# Fitting a nanobody to a Rieske protein

How should a binder meet a surface that mixes charged side chains, hydrophobic patches and exposed backbone? Covering hydrophobic groups is usually favorable, but burying polar ones carries a cost unless they find new partners. That was the problem posed by this target, a Rieske 2Fe-2S domain-containing protein from an Actinomycetota bacterium.

Target sequence: MDEANQDILACSVNELKDAGKYILNYCGEEIVLFWNQGEIKVINNICIHKKRKLSQGFILQNRVVCPGHQWAFNLDSGYCRERDRTQQIYQSRIENEKVIIEFIKPDPIDLPNCDKTI

Starting nanobody: EVQLVESGGGLVQTGGSLRLSCTASGSLSRIDIMGWYRQVPGTQYELVAGIDSGGNTGYEDSVKGRFTISRDNAKNTLYLQMNSLKPEDTGMYYCAGYDALTDSDSWGQGTQVTVSS

Backbone model:
């Protein structure tokens, strides 16, 4: 059983709608939430190419474009078709007007330990 | 490799307008995302605006409502209409796109925009 499957509280739906995006850090990962076309999209904020922040780019329909070199990641799959690379995405849901991220911890052997007390 | 040439830069007063053009030596149809970047010397390149092959656009927050990117695939030309210019918009402006045929990023040589007070 993968104990990395944890629900985390990100923000209220209204906060996300008003700002258009919301950034949080959890378990060593920086995560950005976008309000896009009436849906919540959740993706790792640190572009896999050159570590630029996706939150500092912009959205083209259903893709976020990294400000570094225009890597564009599909907000549902994380896939960048032109580069054949995939950015980490996360599932989310709404409970009681709050946005909950269904966090999946990366393989603990390959990544820093997630400490819930931090 | 698609070659890109920018034009339309110049000196303009605060509040003024410029229209930049980027003409490609080949078909833009194989380049999905085209973008305009800018750089003030000694700083990192800043992605200002982008447009995909379907005409969807995106803008950096500081230029929203002032700049408009557009694309004419029949003329192999990308445009940036810049209105309400501010001194902080001063910089060298580049167009860029990924050419999947050659697996390379294509950049122009740039056109200077200078906004005076």
């Amino acid at each position: 059983m993968d104990e990395a499957n944890q629900d985390i509280l990100a923000c209220s739906v209204n906060e996300l709608k008003d700002a258009g995006k919301y950034i949080l850090n959890y378990c060593g990962e920086e995560i950005v939430l976008f309000w896009n076309q009436g849906e919540i999209k959740v993706i790792n904020n640190i572009c896999i190419h050159k570590k630029r922040k996706l939150s500092q780019g912009f959205i083209l329909q259903n893709r976020v474009v990294c400000p570094g070199h225009q890597w564009a990641f599909n907000l549902d799959s994380g896939y960048c078709r032109e580069r054949d690379r995939t950015q980490q995405i996360y599932q989310s849901r709404i409970e009681n007007e709050k946005v909950i991220i269904e966090f999946i911890k990366p393989d603990p052997i390959d990544l820093p330990n997630c400490d819930k007390t931090i | 490799e698609v070659q890109l040439v920018e034009s339309g830069g110049g000196l303009v007063q605060t509040g003024g307008s410029l229209r930049l053009s980027c003409t490609a030596s080949g078909s833009l149809s194989r380049i999905d995302i085209m973008g305009w970047y800018r750089q003030v010397p000694g700083t990192q390149y800043e992605l200002v605006a982008g447009i995909d092959s379907g005409g969807n656009t995106g803008y950096e927050d500081s230029v929203k409502g002032r700049f408009t990117i557009s694309r004419d695939n029949a003329k192999n030309t990308l445009y940036l209409q810049m209105n309400s210019l501010k001194p902080e918009d001063t910089g060298m402006y580049y167009c860029a796109g990924y050419d999947a045929l050659t697996d390379s990023d294509s950049w122009g040589q740039g056109t200077q925009v200078t906004v005076s007070s």

All structures and outcomes here came from computational prediction rather than measurement, and real binding may differ. Residues are numbered sequentially along each chain, not by an antibody scheme.

The starting nanobody used its framework as well as its three CDR loops, with Y37 against target Q70 and L47 against target F58 and P67. Each mutant was built on, and compared with, the best design so far, called the template. Replacements always refer to the binder.

## 1. D32->Y + I33->A

This CDR1 pair was predicted to be severely damaging. D32 had formed a salt bridge with target R63, while I33 rested against target L60 and R63. The mutant could not be placed reliably, leaving each replacement's role unresolved.

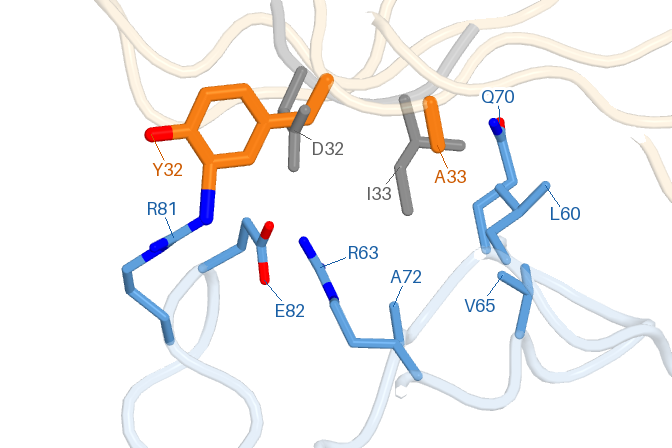
D32->Y + I33->A near target L60, R63 and E82, with old side chains gray, new ones orange and target residues blue. Only one of the repeated predictions is pictured each time, with dashes for its possible hydrogen bonds; the discussion ignores those that don't recur across predictions.

## 2. D32->N + D105->M

Replacing both aspartates was predicted to be advantageous, and the mutant became the template. Salt bridges to target R63 and R83 disappeared, but N32 removed a negative charge beside target E82, and M105 in CDR3 settled against target H69 and Q70. Reduced repulsion, new packing or both may have helped.

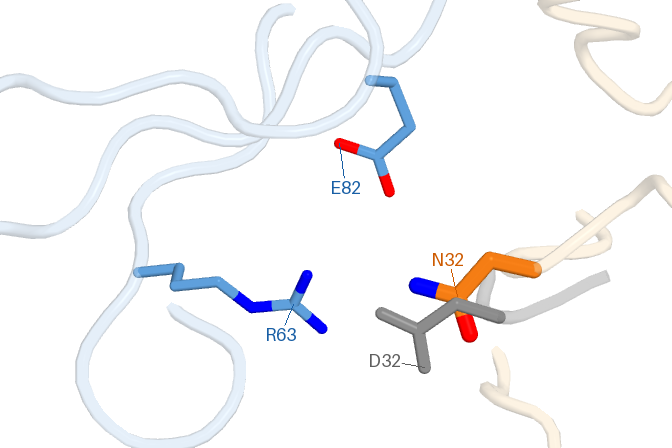
D32->N beside target R63 and E82.

## 3. N56->L

Leucine at this CDR2 position was predicted to be deleterious. N56 had touched target L60 and hydrogen-bonded to target Q61. Leucine kept only packing against Q61, suggesting that the polar amide was useful.

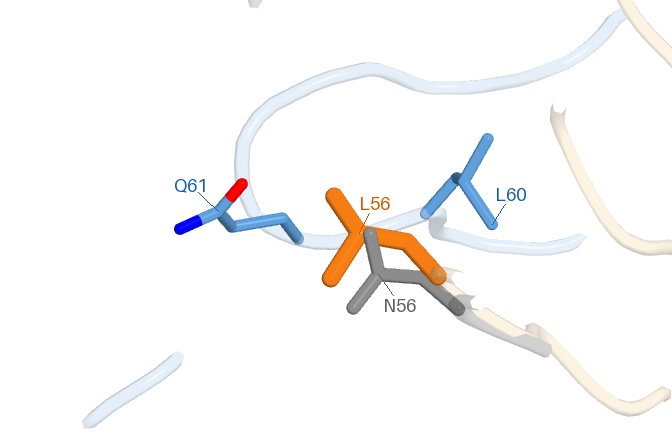
N56->L beside target L60 and Q61.

## 4. D52->P + N56->W

Together, these replacements were predicted to be strongly deleterious. They removed the groups that formed a salt bridge with target R63 and a hydrogen bond with target Q61. Proline might also have distorted CDR2, but no dependable complex emerged to show this.

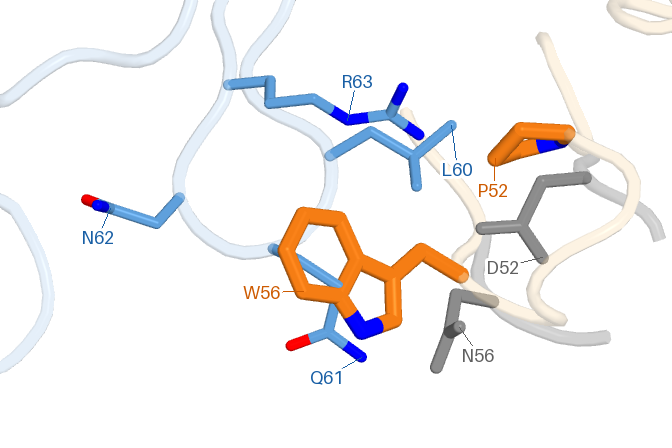
D52->P + N56->W overlaid on the template's pose, near target L60, Q61 and R63.

## 5. Y59->I + A100->P

This mutant was predicted to be beneficial, and both replacements entered the template. Binder position 59 still only grazed target F58. Like alanine, P100 touched target E82 and made a backbone hydrogen bond to target R83. The contacts did not explain the gain, though proline may have stiffened CDR3.

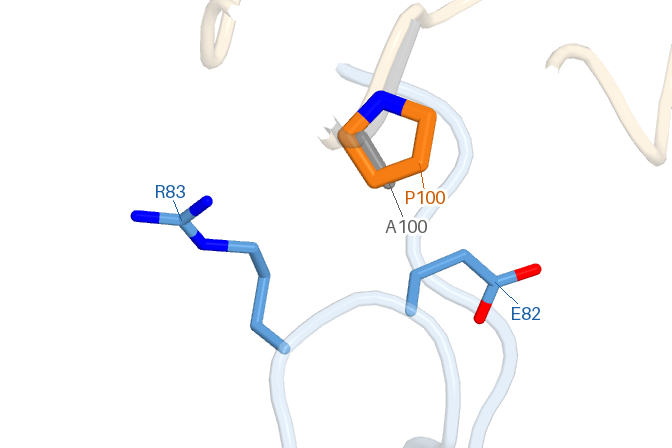
A100->P beside target E82 and R83.

## 6. P100->A + M105->T

The prediction for this pair was severely damaging. A100 retained proline's contacts, but T105 hardly reached target H69 and lost methionine's contact with target Q70. Binder A96 also lost its backbone hydrogen bond to Q70. Short, branched threonine may have fitted poorly, although its effect was not isolated.

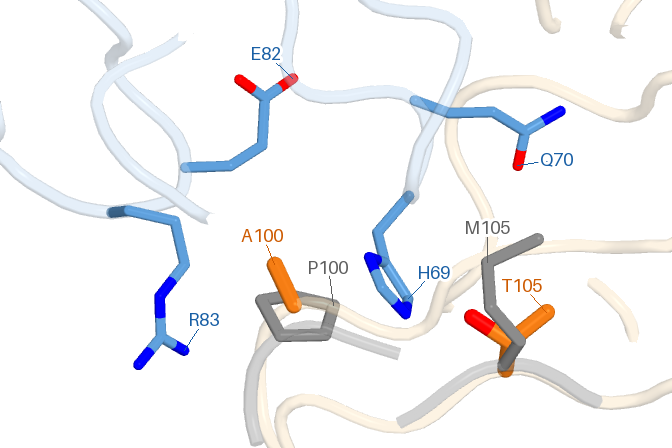
P100->A + M105->T with target H69, Q70, E82 and R83.

## 7. Y98->W

Tryptophan here was predicted to be damaging. Y98 had packed against target H69, W71 and R83 and hydrogen-bonded to target Q70 and W71. W98 kept only the R83 contact, and binder P100 and D103 lost contacts too, suggesting that the larger ring displaced CDR3.

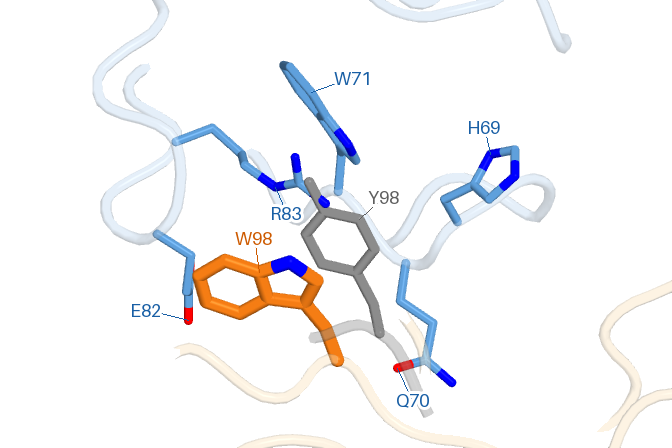
Y98->W among target H69, Q70, W71 and R83.

## 8. D103->N

This small change was predicted to be strongly deleterious. D103 had lain against target R83, whereas asparagine found no lasting partner, and binder Y98 lost contacts with target H69 and Q70. Because aspartate and asparagine are similar in shape, the negative charge probably mattered.

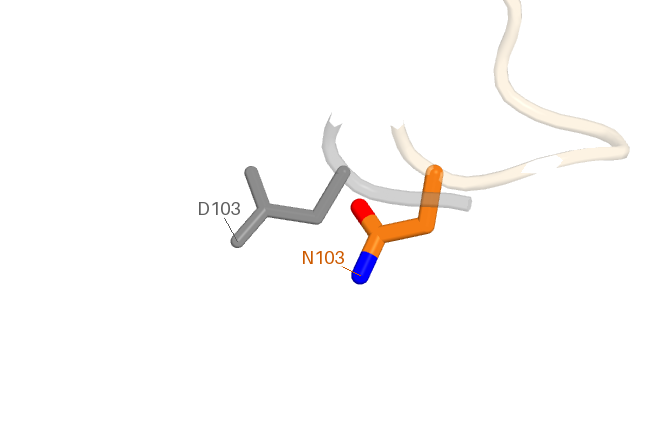
D103->N, with the template overlaid on the mutant's pose.

## 9. D103->I

Isoleucine was predicted to be highly damaging as well. The contact with target R83 vanished, as did hydrogen bonds from binder Q44 and Y98 to target R52 and W71, respectively. Hydrophobic bulk apparently could not substitute for an acid near arginine.

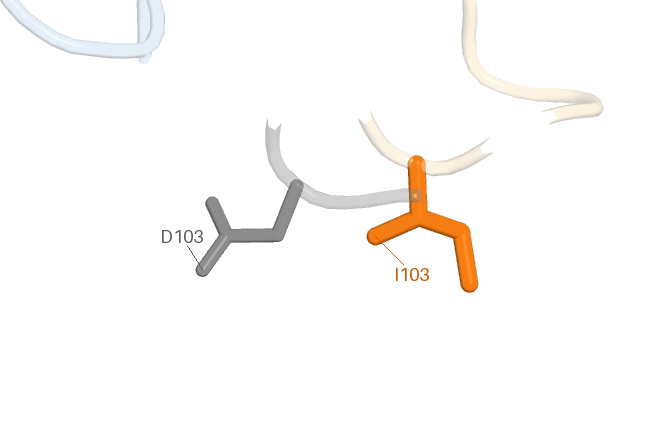
D103->I, with the template superimposed on the mutant's pose.

## 10. M105->N

Predicted to be advantageous, this replacement was carried into the template. Methionine had packed against target H69 and Q70; asparagine kept H69 and added a hydrogen bond to the target's G68 backbone. Binder G35 and Y37 regained hydrogen bonds nearby, although Y98 lost one. A compact amide seemed to suit the exposed backbone.

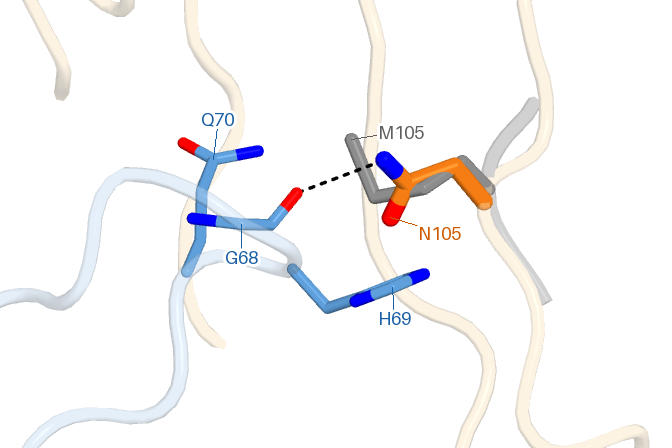
M105->N beside target G68, H69 and Q70.

## 11. G50->P + S104->N

The pair was predicted to be neutral, leaving the template unchanged. P50 leaned on target F58, which glycine had only brushed, while position 104 stayed at the fringe of target H69. Contacts gained and lost elsewhere may have balanced out.

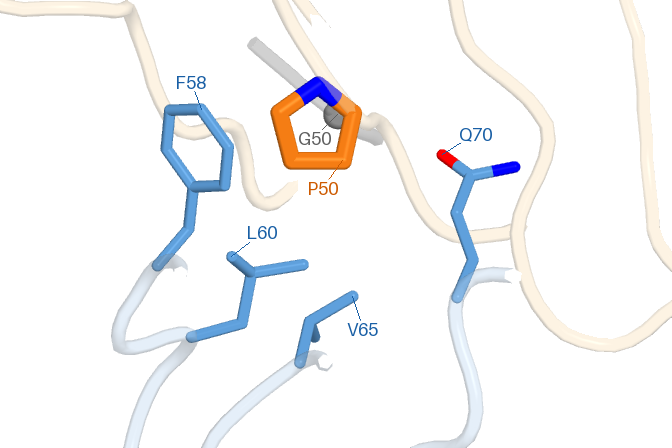
G50->P near target F58, L60, V65 and Q70.

## 12. P100->A + N105->M

Restoring these earlier residues was predicted to be deleterious. A100 gained packing with target E82 and M105 with target Q70, but the hydrogen bond from position 105 to target G68 was gone. This fitted the preference for asparagine in mutant 10, without separating out proline's contribution.

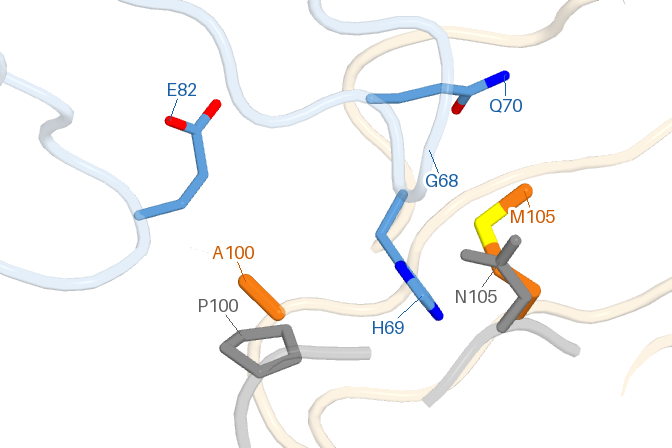
P100->A + N105->M with target G68, H69, Q70 and E82.

## 13. S104->N

Alone, this replacement was predicted to be tolerated, with no gain, and was not kept. Both side chains merely skimmed target H69. The result implied that G50->P had also made little difference in mutant 11.

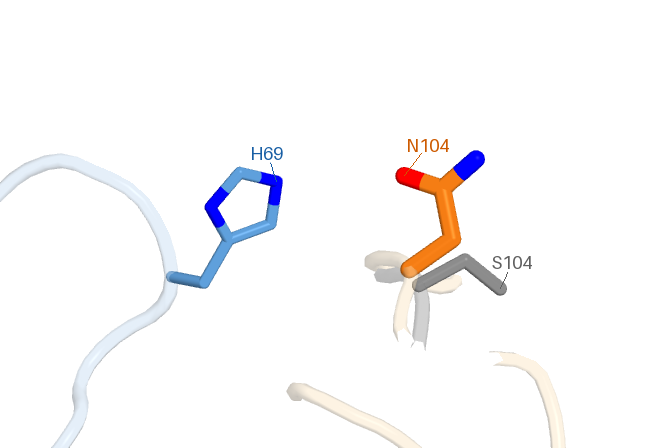
S104->N beside target H69.

## 14. T57->S + S104->N

A neutral effect was predicted, so the template stood. Before and after, binder position 57 scarcely reached target I59 and L60, and position 104 remained marginal to target H69. Neither seemed to contribute much.

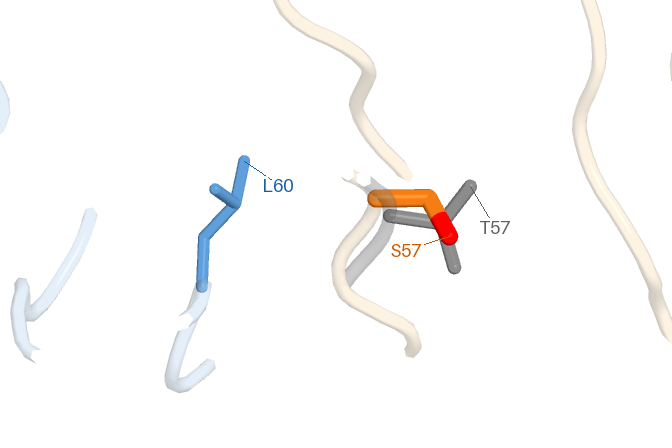
T57->S near target L60.

## 15. I33->M + I59->Y

This combination was predicted to be damaging. M33 kept isoleucine's contacts with target L60, V65 and Q70, and Y59 stayed peripheral to target F58. Binder N32 lost touch with target R81, but the contacts otherwise offered little explanation, and either replacement could have been responsible.

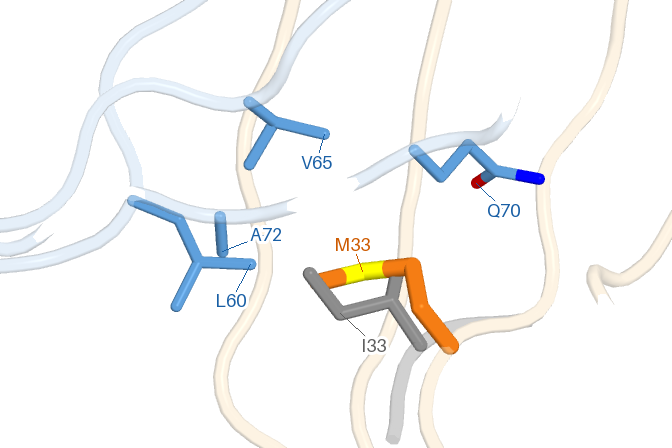
I33->M among target L60, V65, Q70 and A72.

## 16. T102->S

Serine was predicted to be neutral and was not adopted. Threonine had only glanced off target R83, and serine made no persistent contact, so the lost methyl group appeared dispensable.

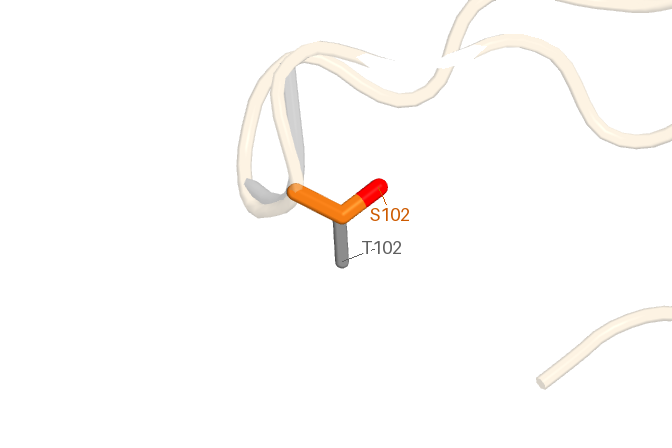
A close view of T102->S.

## 17. I59->V + D103->Y

These replacements were predicted to be strongly deleterious. V59, like isoleucine, hardly met target F58. Y103 lost aspartate's hydrogen bond to target H49 and its packing against target R83. Given mutants 8 and 9, losing the aspartate was the likelier cause.

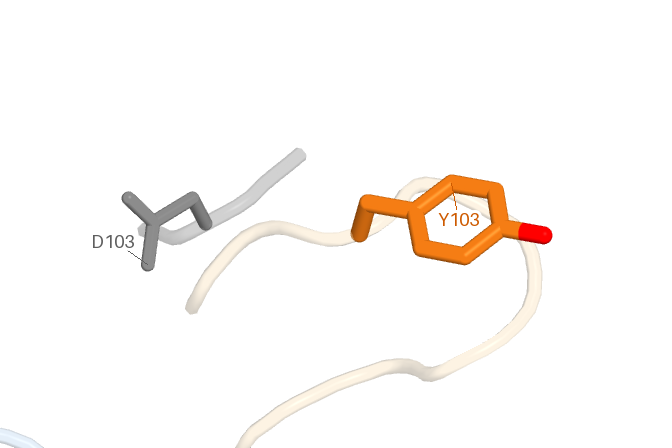
D103->Y, with the template overlaid on the mutant's pose.

## 18. G50->F + D103->Y

This mutant was predicted to be severely damaging, and its placement was too uncertain to assign contacts. It again removed the aspartate that engaged target H49 and R83. Phenylalanine may also have crowded the space beside target F58 and L60.

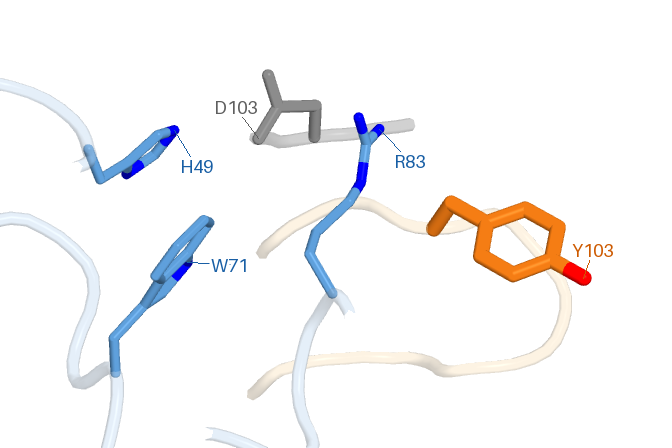
D103->Y overlaid on the template's pose, near target H49, W71 and R83.

## What the predictions favored

Mutant 10 was the best design overall, carrying D32->N + Y59->I + A100->P + D105->N relative to the start. Together these were predicted to be highly advantageous, and the interface was modelled with confidence.

Final nanobody: EVQLVESGGGLVQTGGSLRLSCTASGSLSRINIMGWYRQVPGTQYELVAGIDSGGNTGIEDSVKGRFTISRDNAKNTLYLQMNSLKPEDTGMYYCAGYDPLTDSNSWGQGTQVTVSS

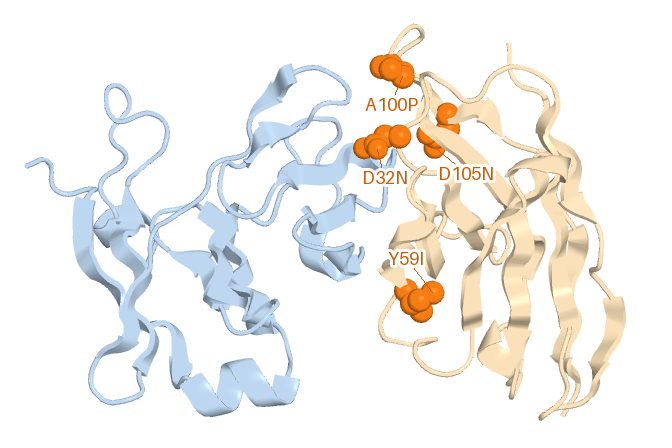
The final complex, with the target pale blue, the binder pale orange and side chains that differ from the start as orange spheres.

The clearest preferences lay in CDR3. The predictions favored aspartate at binder position 103 beside target H49 and R83, tyrosine at 98 against target H69 and W71, and asparagine at 105 to meet the target's G68 backbone. In CDR2 they favored a hydrogen-bonding amide at 56, facing target Q61.

Binder I33 supplied hydrophobic packing against target L60 and V65, and D52 paired with target R63. These residues, like binder N32, I59 and P100, were varied only in pairs, so their individual value remained uncertain. Framework Y37 and L47 covered target P67 and Q70 but were never replaced.

Modest changes at binder positions 57, 102 and 104 made little difference. Above all, the predictions favored preserving well-matched polar contacts, and argued against removing the acid at 103, enlarging Y98 to tryptophan or trading N56 for a hydrophobic side chain.